# Tuning a helical minibinder against a Desulfonatronum methyltransferase

The target was a class I SAM-dependent methyltransferase from Desulfonatronum, possibly one domain of the full protein: MDTTAFLAALKTVFSVQEMTKPTDFRFDPLPNVQGKTAPKVQRLLQLGVRCLPPEECYFEVGTFQGKTLISAALFNEDKHLAACDDFSEFTDNPEQALDVLRRNISRHCPPHQCIDFHMADFRRVLREGRLSKPIGFYFNDGAHDYANQFDGMTHVEDHLADEALVLVDDWRFTPDSRSQARQATLDAIARSKRKWELIYELPARFNGDAAMWWNGLGLLRTWVSSLSA

The starting design was a 90-residue minibinder: MEEISPAEAEEVISNFLEFLKELAKSAAEKGTAKQAIDIAKDVLEILLDKYELTEDEARRLEKAFDSFTAEVRRNARRRRRRRRRRRRRR

Structure prediction before any mutation:
Amino acid sequence: MDTTAFLAALKTVFSVQEMTKPTDFRFDPLPNVQGKTAPKVQRLLQLGVRCLPPEECYFEVGTFQGKTLISAALFNEDKHLAACDDFSEFTDNPEQALDVLRRNISRHCPPHQCIDFHMADFRRVLREGRLSKPIGFYFNDGAHDYANQFDGMTHVEDHLADEALVLVDDWRFTPDSRSQARQATLDAIARSKRKWELIYELPARFNGDAAMWWNGLGLLRTWVSSLSA
Amino acid sequence: MEEISPAEAEEVISNFLEFLKELAKSAAEKGTAKQAIDIAKDVLEILLDKYELTEDEARRLEKAFDSFTAEVRRNARRRRRRRRRRRRRR
Repeated sequence: MDTTAFLAALKTVFSVQEMTKPTDFRFDPLPNVQGKTAPKVQRLLQLGVRCLPPEECYFEVGTFQGKTLISAALFNEDKHLAACDDFSEFTDNPEQALDVLRRNISRHCPPHQCIDFHMADFRRVLREGRLSKPIGFYFNDGAHDYANQFDGMTHVEDHLADEALVLVDDWRFTPDSRSQARQATLDAIARSKRKWELIYELPARFNGDAAMWWNGLGLLRTWVSSLSA
Repeated sequence: MEEISPAEAEEVISNFLEFLKELAKSAAEKGTAKQAIDIAKDVLEILLDKYELTEDEARRLEKAFDSFTAEVRRNARRRRRRRRRRRRRR
């Protein structure tokens, strides 16, 4: 993925002030899909998928009812999206959760759009080679405990494209030592053979901040050592 | 849709021109002309939807996009000619 082109687009769509201030205009394109996200997050996901080349895919961990996945899919009919969820965190009826997800995709996405959902743990999806393309854009939105977040970074590493964009949810509103997603991500990339850059820490004023970046996002890029970044 | 002053609209147009210049340079270096045009069109549509622009201001953004598209396509043709010359020399 061309992360330089994505960053140029992001800076054009979002002013510097908008990166750190509440949105005056909070249009949710998916009001009938339940999910924990904000309009700024939805637009960032859509724009990131737009920047994918045809030989790469988007991969999301933590799909739930599909609000973030479908947001990423909006206006991206020619892009390949993949996602996984085992529904262990939010429900004791995973078949009903899967039915809700499939209905939401069917209602909002054209039938020819390539959206590959895997009802399984992300470690299993990756280990079994279920993704047909290298990941150009990764969204780690799984369980927020340290071990899940750390594994989410380490297990995906060999499946990333040579240059890739990475987004991590639950980054919190400041460099918060209580954010296990942030700490696990920093620990994982410090051990990586890849090159990493933390581009933005996108804030929230509080958890669930719909006018900002919901629970905060870590935006990173990564590349293999043989590439000049 | 957000109301903006003429000065703010000028800044939006200037920032879009700077973005197109950077994107055209990246597309020429990486050979990603079609993807660059698709990204630029998406950003154009977002800006036209985001701001309450005058007809003149919207036309200036659209003209900038059209000029960019022509430049990126022209650069892609030059890149294909250079690759054909390299293969012939082998």

The site centered on two helical stretches of the target. One presented the small side chains of Ala5, Ala8, Ala9, Thr12 and Val13, and the other Arg43, Gln46, Leu47, Arg50 and Cys51. Around them lay Pro53 and the acidic Asp2, Glu18 and Glu163. The binder faced this surface with its first two helices.

Every structure and binding outcome here was predicted by computer, and none was measured. Each candidate was made by substitution in the incumbent, the best binder so far, and compared with it.

## Candidate 1: I39V

Ile39, on the binder's second helix, rested against the target's Cys51. With I39V, the predicted verdict was impaired binding.

Valine touched target Arg50 instead, and binder Phe19 lost contact with target Thr12. Being one carbon shorter, valine probably could not fill the space beside the cysteine.

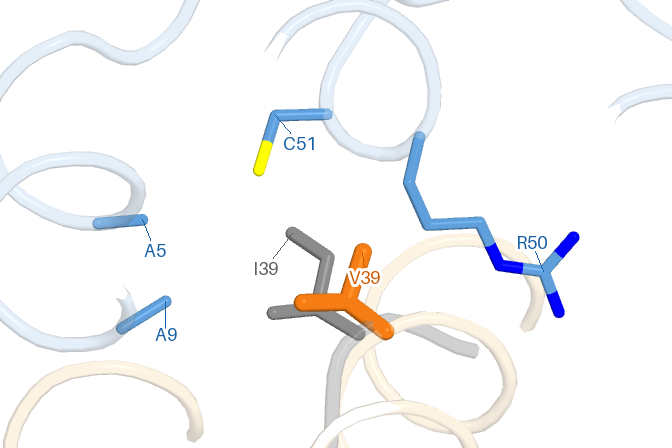
I39V near target Arg50 and Cys51, with the old side chain in gray, the new one in orange and target residues in blue. In every panel, a dashed line is a polar contact in that particular model; a bond that most other predictions lack is treated as absent in the text.

## Candidate 2: F19K + E22D

On the first helix, Phe19 covered the target's Ala8, Ala9 and Thr12, while Glu22 grazed Ala8. The computed effect of F19K + E22D was strongly unfavorable.

No reliable complex emerged. Trading an aromatic ring for a charge over a largely nonpolar patch was a plausible cause, although the aspartate may have contributed.

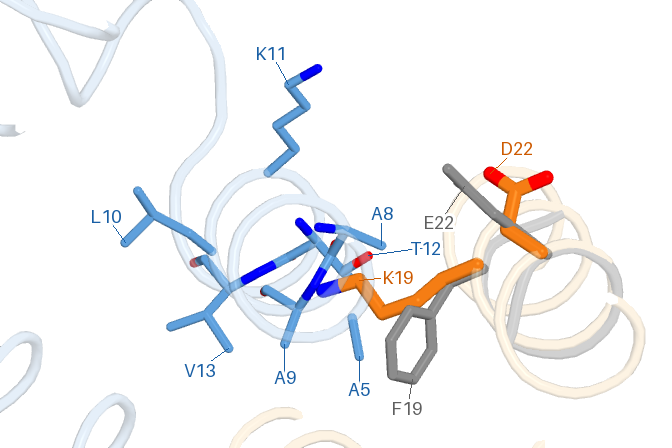
F19K + E22D, laid onto the earlier pose, near target Ala8, Ala9 and Thr12.

## Candidate 3: F16R + K30Y

The binder's Phe16 only brushed target Thr12. Its Lys30 lay against target Asp2 and formed salt bridges with Asp2 and Glu163. In the F16R + K30Y variant, predicted recognition was far poorer.

The binder could not be placed with confidence. Tyrosine lacks the charge to pair with those acids, but the arginine could also have been disruptive.

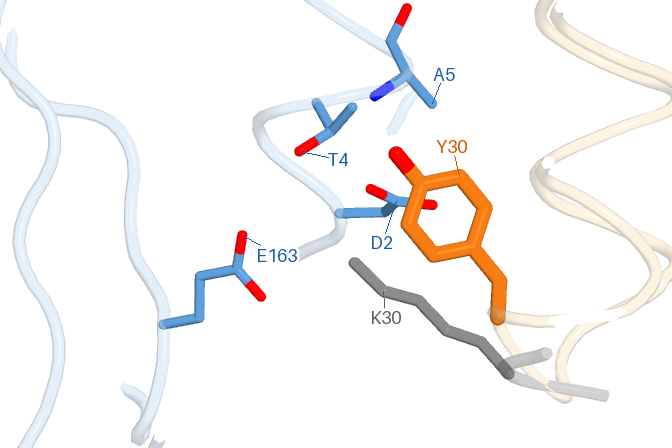
K30Y, laid onto the earlier pose, near target Asp2 and Glu163.

## Candidate 4: F19Y + K30H

This pair altered the binder's ring over target Ala8, Ala9 and Thr12, and its lysine between target Asp2 and Glu163. F19Y + K30H seemed to hurt modelled binding badly.

Again the pose was uncertain. Tyrosine added a hydroxyl that may have lacked a partner, and histidine is shorter than lysine and mostly neutral. Either could have been responsible.

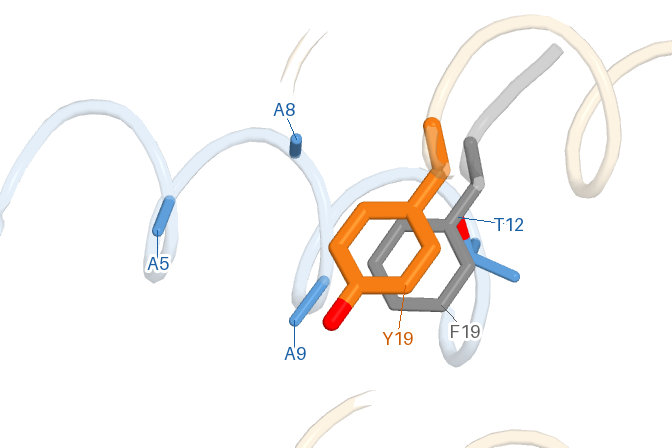
F19Y near target Ala5, Ala8, Ala9 and Thr12.

## Candidate 5: E22A + Q35R

Binder Glu22 skimmed target Ala8, and binder Gln35 hydrogen-bonded to the backbone of target Cys51. With E22A + Q35R, the predicted verdict was severe impairment.

Alanine stayed marginal, while arginine gave up the hydrogen bond and leaned on target Pro53. Binder Asp42 gained a salt bridge to target Arg50, but binder Phe19 and Ile46 lost target Thr12 and Arg43, respectively. The helices may have seated less well, though neither substitution was isolated.

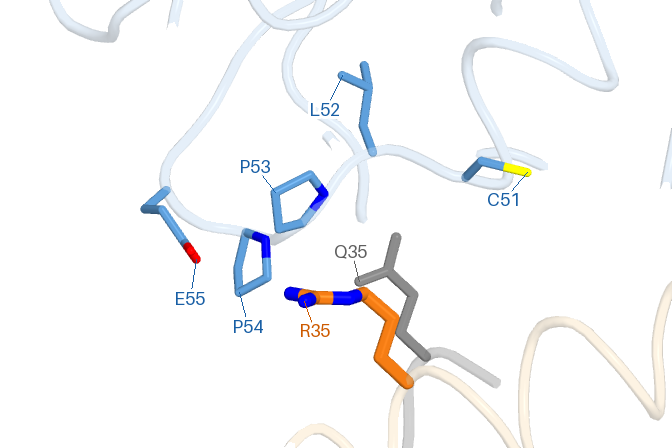
Q35R near target Cys51, Pro53 and Pro54.

## Candidate 6: E22K + V43E

Binder Glu22 sat at the edge by target Ala8, whereas binder Val43 nestled among target Ala9, Thr12 and Val13. The expected effect of E22K + V43E was heavily unfavorable.

There was no trustworthy pose. Burying glutamate where valine had been would be costly, making it the likelier culprit, but the lysine could not be excluded.

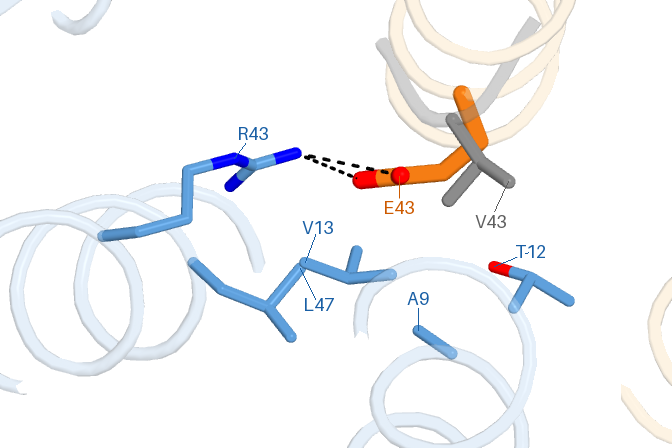
V43E near target Ala9, Thr12 and Val13.

## Candidate 7: K30Y

Here only the binder's Lys30, partner of target Asp2 and Glu163, was replaced. In the K30Y variant, computed recognition was much poorer.

This substitution alone was enough to leave no dependable complex, and could account for candidate 3. The acidic pair apparently needed a positive partner.

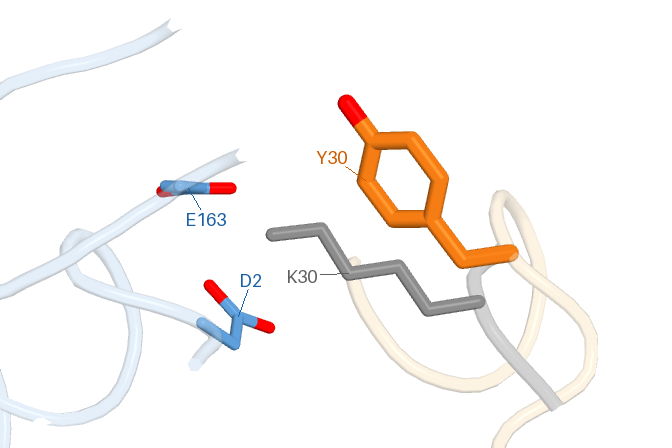
K30Y near target Asp2 and Glu163.

## Candidate 8: N15E + L47F

The binder's Asn15 and Leu47 each made glancing contact with target Thr12. N15E + L47F seemed to do great harm to predicted binding.

No convincing pose was found, which such light contacts did not explain. The larger ring might have disturbed the binder's own packing.

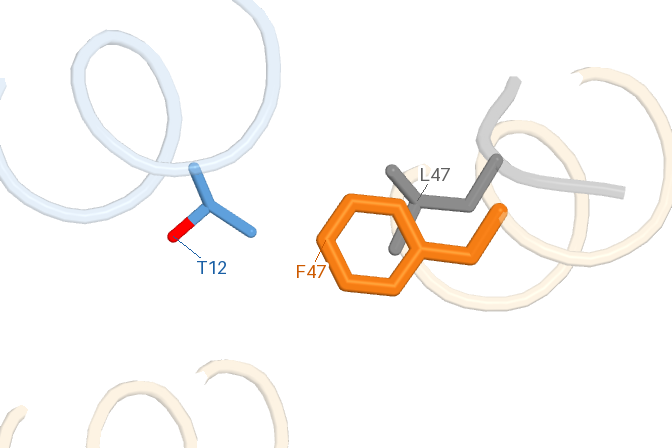
L47F near target Thr12.

## Candidate 9: L23R + Q35D

Binder Leu23 sat against target Ala5, and binder Gln35 bonded to the backbone of target Cys51. With L23R + Q35D, the computed verdict was weaker binding.

Arginine still reached Ala5, but aspartate made no lasting contact, and binder Ser26 lost its hydrogen bond to target Asp2. Binder Asp42 paired with target Arg50 and binder Lys50 met target Phe25, evidently without making up for the losses.

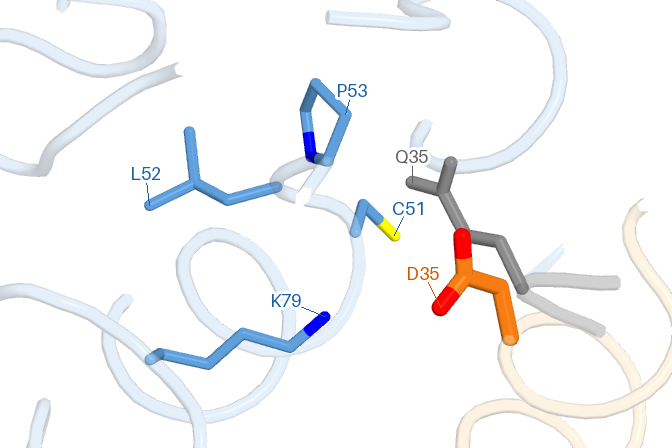
Q35D near target Cys51, Leu52 and Pro53.

## Candidate 10: M1L + L23K

The binder's Met1 had no persistent contact, while its Leu23 touched target Ala5. The predicted effect of M1L + L23K was very unfavorable.

The complex could not be modelled reliably. Suspicion fell mainly on lysine, a long, charged side chain facing a small nonpolar one.

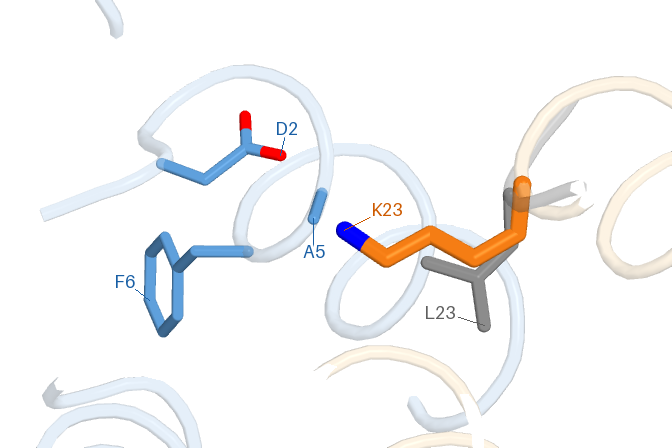
L23K, laid onto the earlier pose, near target Asp2, Ala5 and Phe6.

## Candidate 11: M1I + N15Y

Binder Met1 was free of the interface, and binder Asn15 just reached target Thr12. In the M1I + N15Y variant, modelled recognition was poorer.

Isoleucine remained free, and tyrosine only grazed target Thr12 and Val16. As in candidate 5, the binder gained the Asp42 salt bridge but lost Phe19's contact with target Thr12 and Ile46's with target Arg43. The added bulk may have nudged the helices.

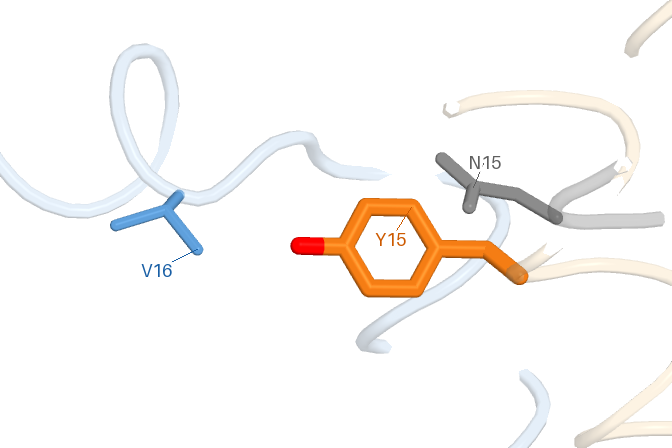
N15Y near target Val16.

## Candidate 12: M1L

This substitution changed only the binder's first residue, which had no stable hold on the target. M1L seemed to do essentially nothing to predicted binding.

Leucine made no steady contact either. That pointed to L23K as the problem in candidate 10.

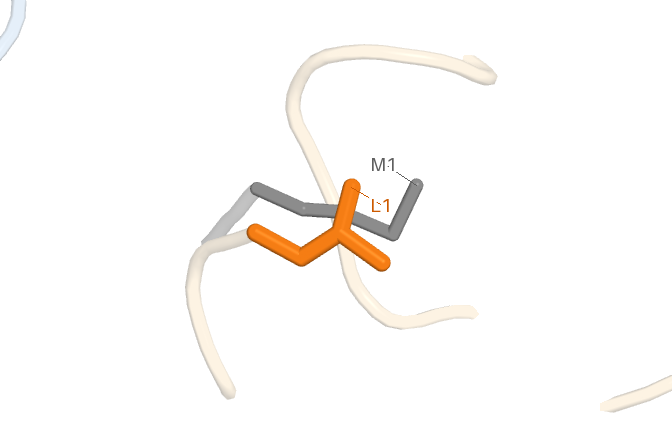
M1L, with no target residue close enough to be drawn.

## Candidate 13: F16S + S26N

Binder Phe16 lightly touched target Thr12, and binder Ser26 hydrogen-bonded to target Asp2. With F16S + S26N, the predicted verdict was little change.

Serine remained peripheral, while asparagine kept the Asp2 bond and added contact with target Thr4. Binder Asp42 paired with target Arg50, but binder Lys50 approached the like-charged target Arg43. Gains and costs may have balanced, and the starting design remained the incumbent.

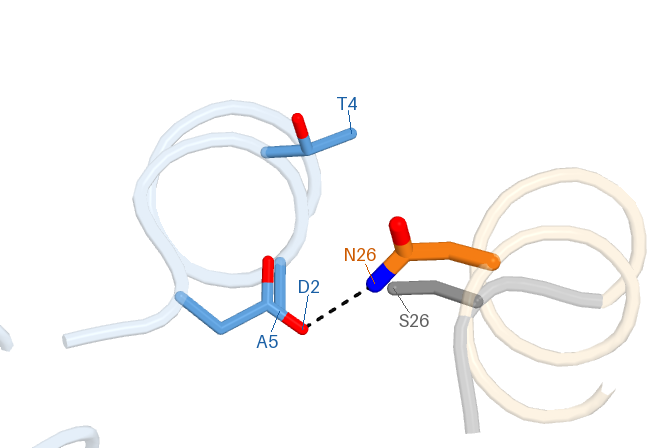
S26N near target Asp2, Thr4 and Ala5.

## Candidate 14: L23V

The binder's Leu23 lay against the target's Ala5. The computed effect of L23V was strongly favorable, and this candidate became the incumbent.

Valine kept the Ala5 contact, and binder Glu22 now settled onto target Ala8. Binder Gln35 traded its backbone hydrogen bond for contact with target Pro53, while binder Ile46 lost target Arg43. A compact nonpolar side chain probably let the first helix sit closer, consistent with the poor showing of variants carrying long arginine or lysine here.

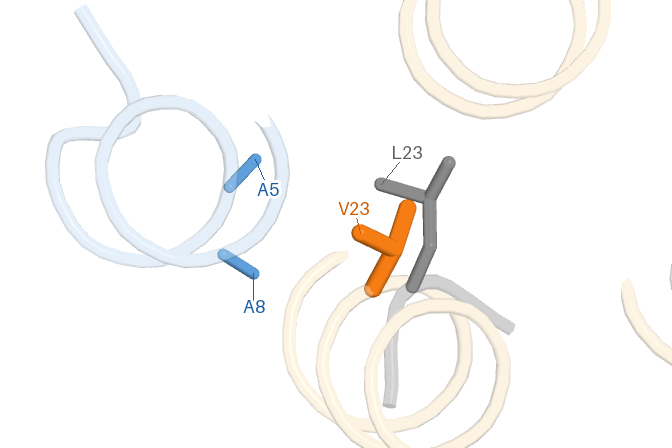
L23V near target Ala5 and Ala8.

## Candidate 15: E22I + K30R

In the new incumbent, Glu22 rested on target Ala8, and Lys30 still bridged target Asp2 and Glu163. In the E22I + K30R variant, predicted recognition was better, and both substitutions were carried forward.

Each new residue kept its predecessor's partners. Isoleucine offered alanine a nonpolar surface, and arginine preserved the positive charge with more hydrogen-bond donors. Either or both could explain the gain.

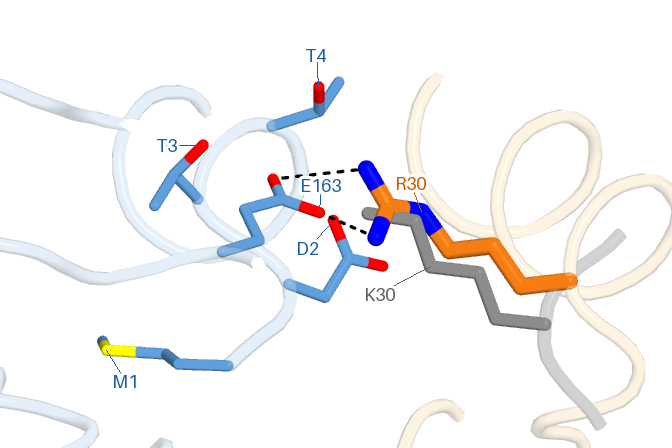
K30R near target Asp2 and Glu163.

## Candidate 16: K50W

The binder's Lys50 hydrogen-bonded to the backbone of target Val13 and formed a salt bridge with target Glu18, though it also lay near the positive target Arg43. K50W seemed to hurt modelled binding.

Tryptophan lay against target Phe14, and binder Tyr51 took over the Val13 bond. Nothing replaced the salt bridge, which was probably worth more than the aromatic contact. Lysine stayed.

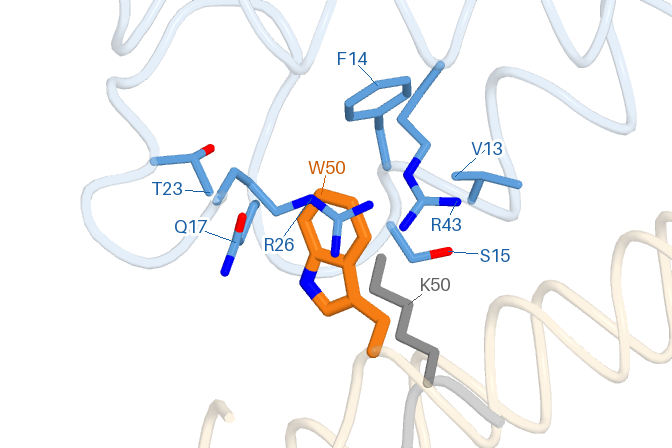
K50W near target Val13, Phe14 and Arg43.

## Candidate 17: F16L

Binder Phe16 still sat at the fringe of target Thr12. With F16L, the computed verdict was no real change, so the incumbent stood.

Leucine's contact was just as faint. Together with candidate 13, this suggested that the interface did not depend on a ring here.

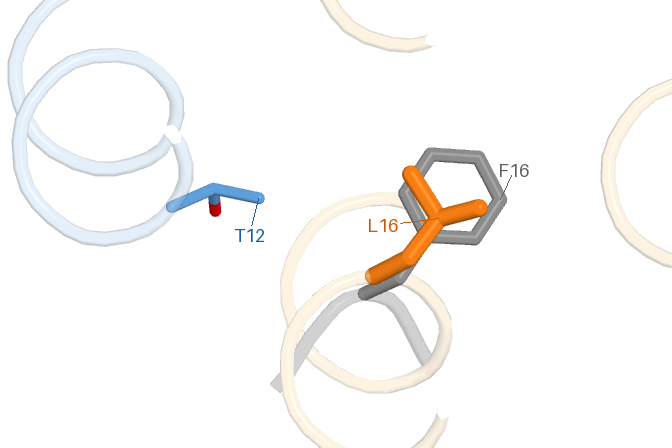
F16L near target Thr12.

## Candidate 18: Q35V + D42F

The incumbent's Gln35 touched target Pro53, and its Asp42 lay against target Arg50 in a salt bridge. The predicted effect of Q35V + D42F was favorable, and both substitutions were kept.

Valine held on to Pro53, phenylalanine spread across target Gln46, Leu47 and Arg50, and binder Ile46 regained target Arg43. Broader nonpolar contact plausibly outweighed the lost salt bridge, though the credit could not be divided between the two substitutions.

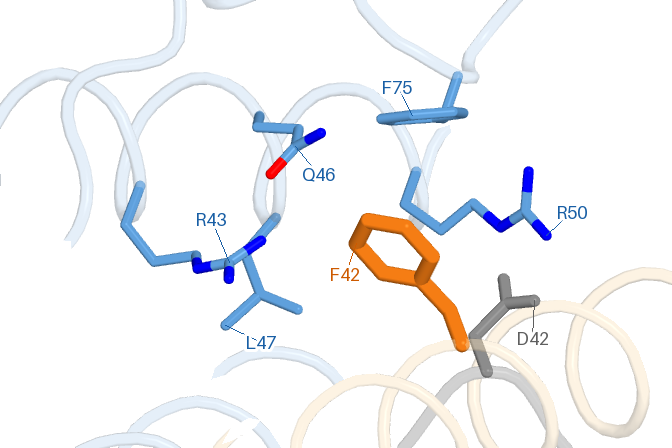
D42F near target Gln46, Leu47 and Arg50.

## The final design

The best design combined E22I + L23V + K30R + Q35V + D42F. It had a confidently modelled interface and was predicted to bind far better than the start.

Its sequence was: MEEISPAEAEEVISNFLEFLKIVAKSAAERGTAKVAIDIAKFVLEILLDKYELTEDEARRLEKAFDSFTAEVRRNARRRRRRRRRRRRRR

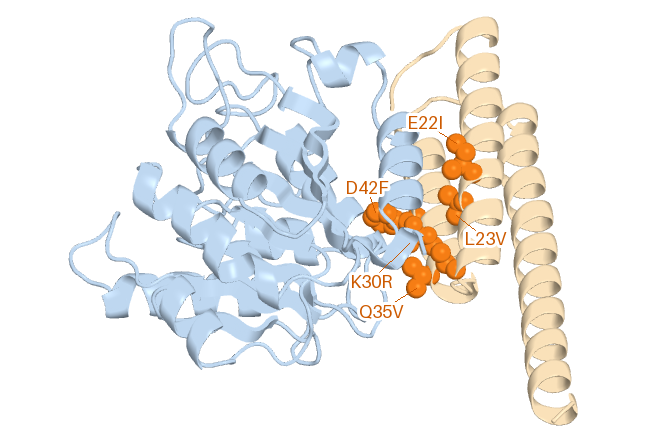
The final complex, with the target in pale blue, the binder in pale orange and the side chains that differ from the start as orange spheres.

## What this target wants from a binder

The predictions favored a closely fitted nonpolar center. Over the target's Ala5 to Val13 stretch, the binder used Phe19, Ile22, Val23, Val43 and Ile46, and shrinking position 23 to valine gave the clearest gain. Against the target's Gln46 to Pro53 stretch, it used Val35, Ile39 and Phe42, with isoleucine preferred over valine at 39.

At the edges, the predictions favored positive side chains facing the target's acids: arginine or lysine at binder position 30 for Asp2 and Glu163, and lysine at 50 for Glu18. A small hydrogen-bond donor at binder position 26 also suited target Asp2.

They argued against aromatic replacements at binder positions 30 and 50. Variants that put charges at 19, 23, 35 or 43 also fared poorly, although those substitutions were only tried in pairs. Binder positions 1 and 16 tolerated leucine but showed no predicted benefit from it.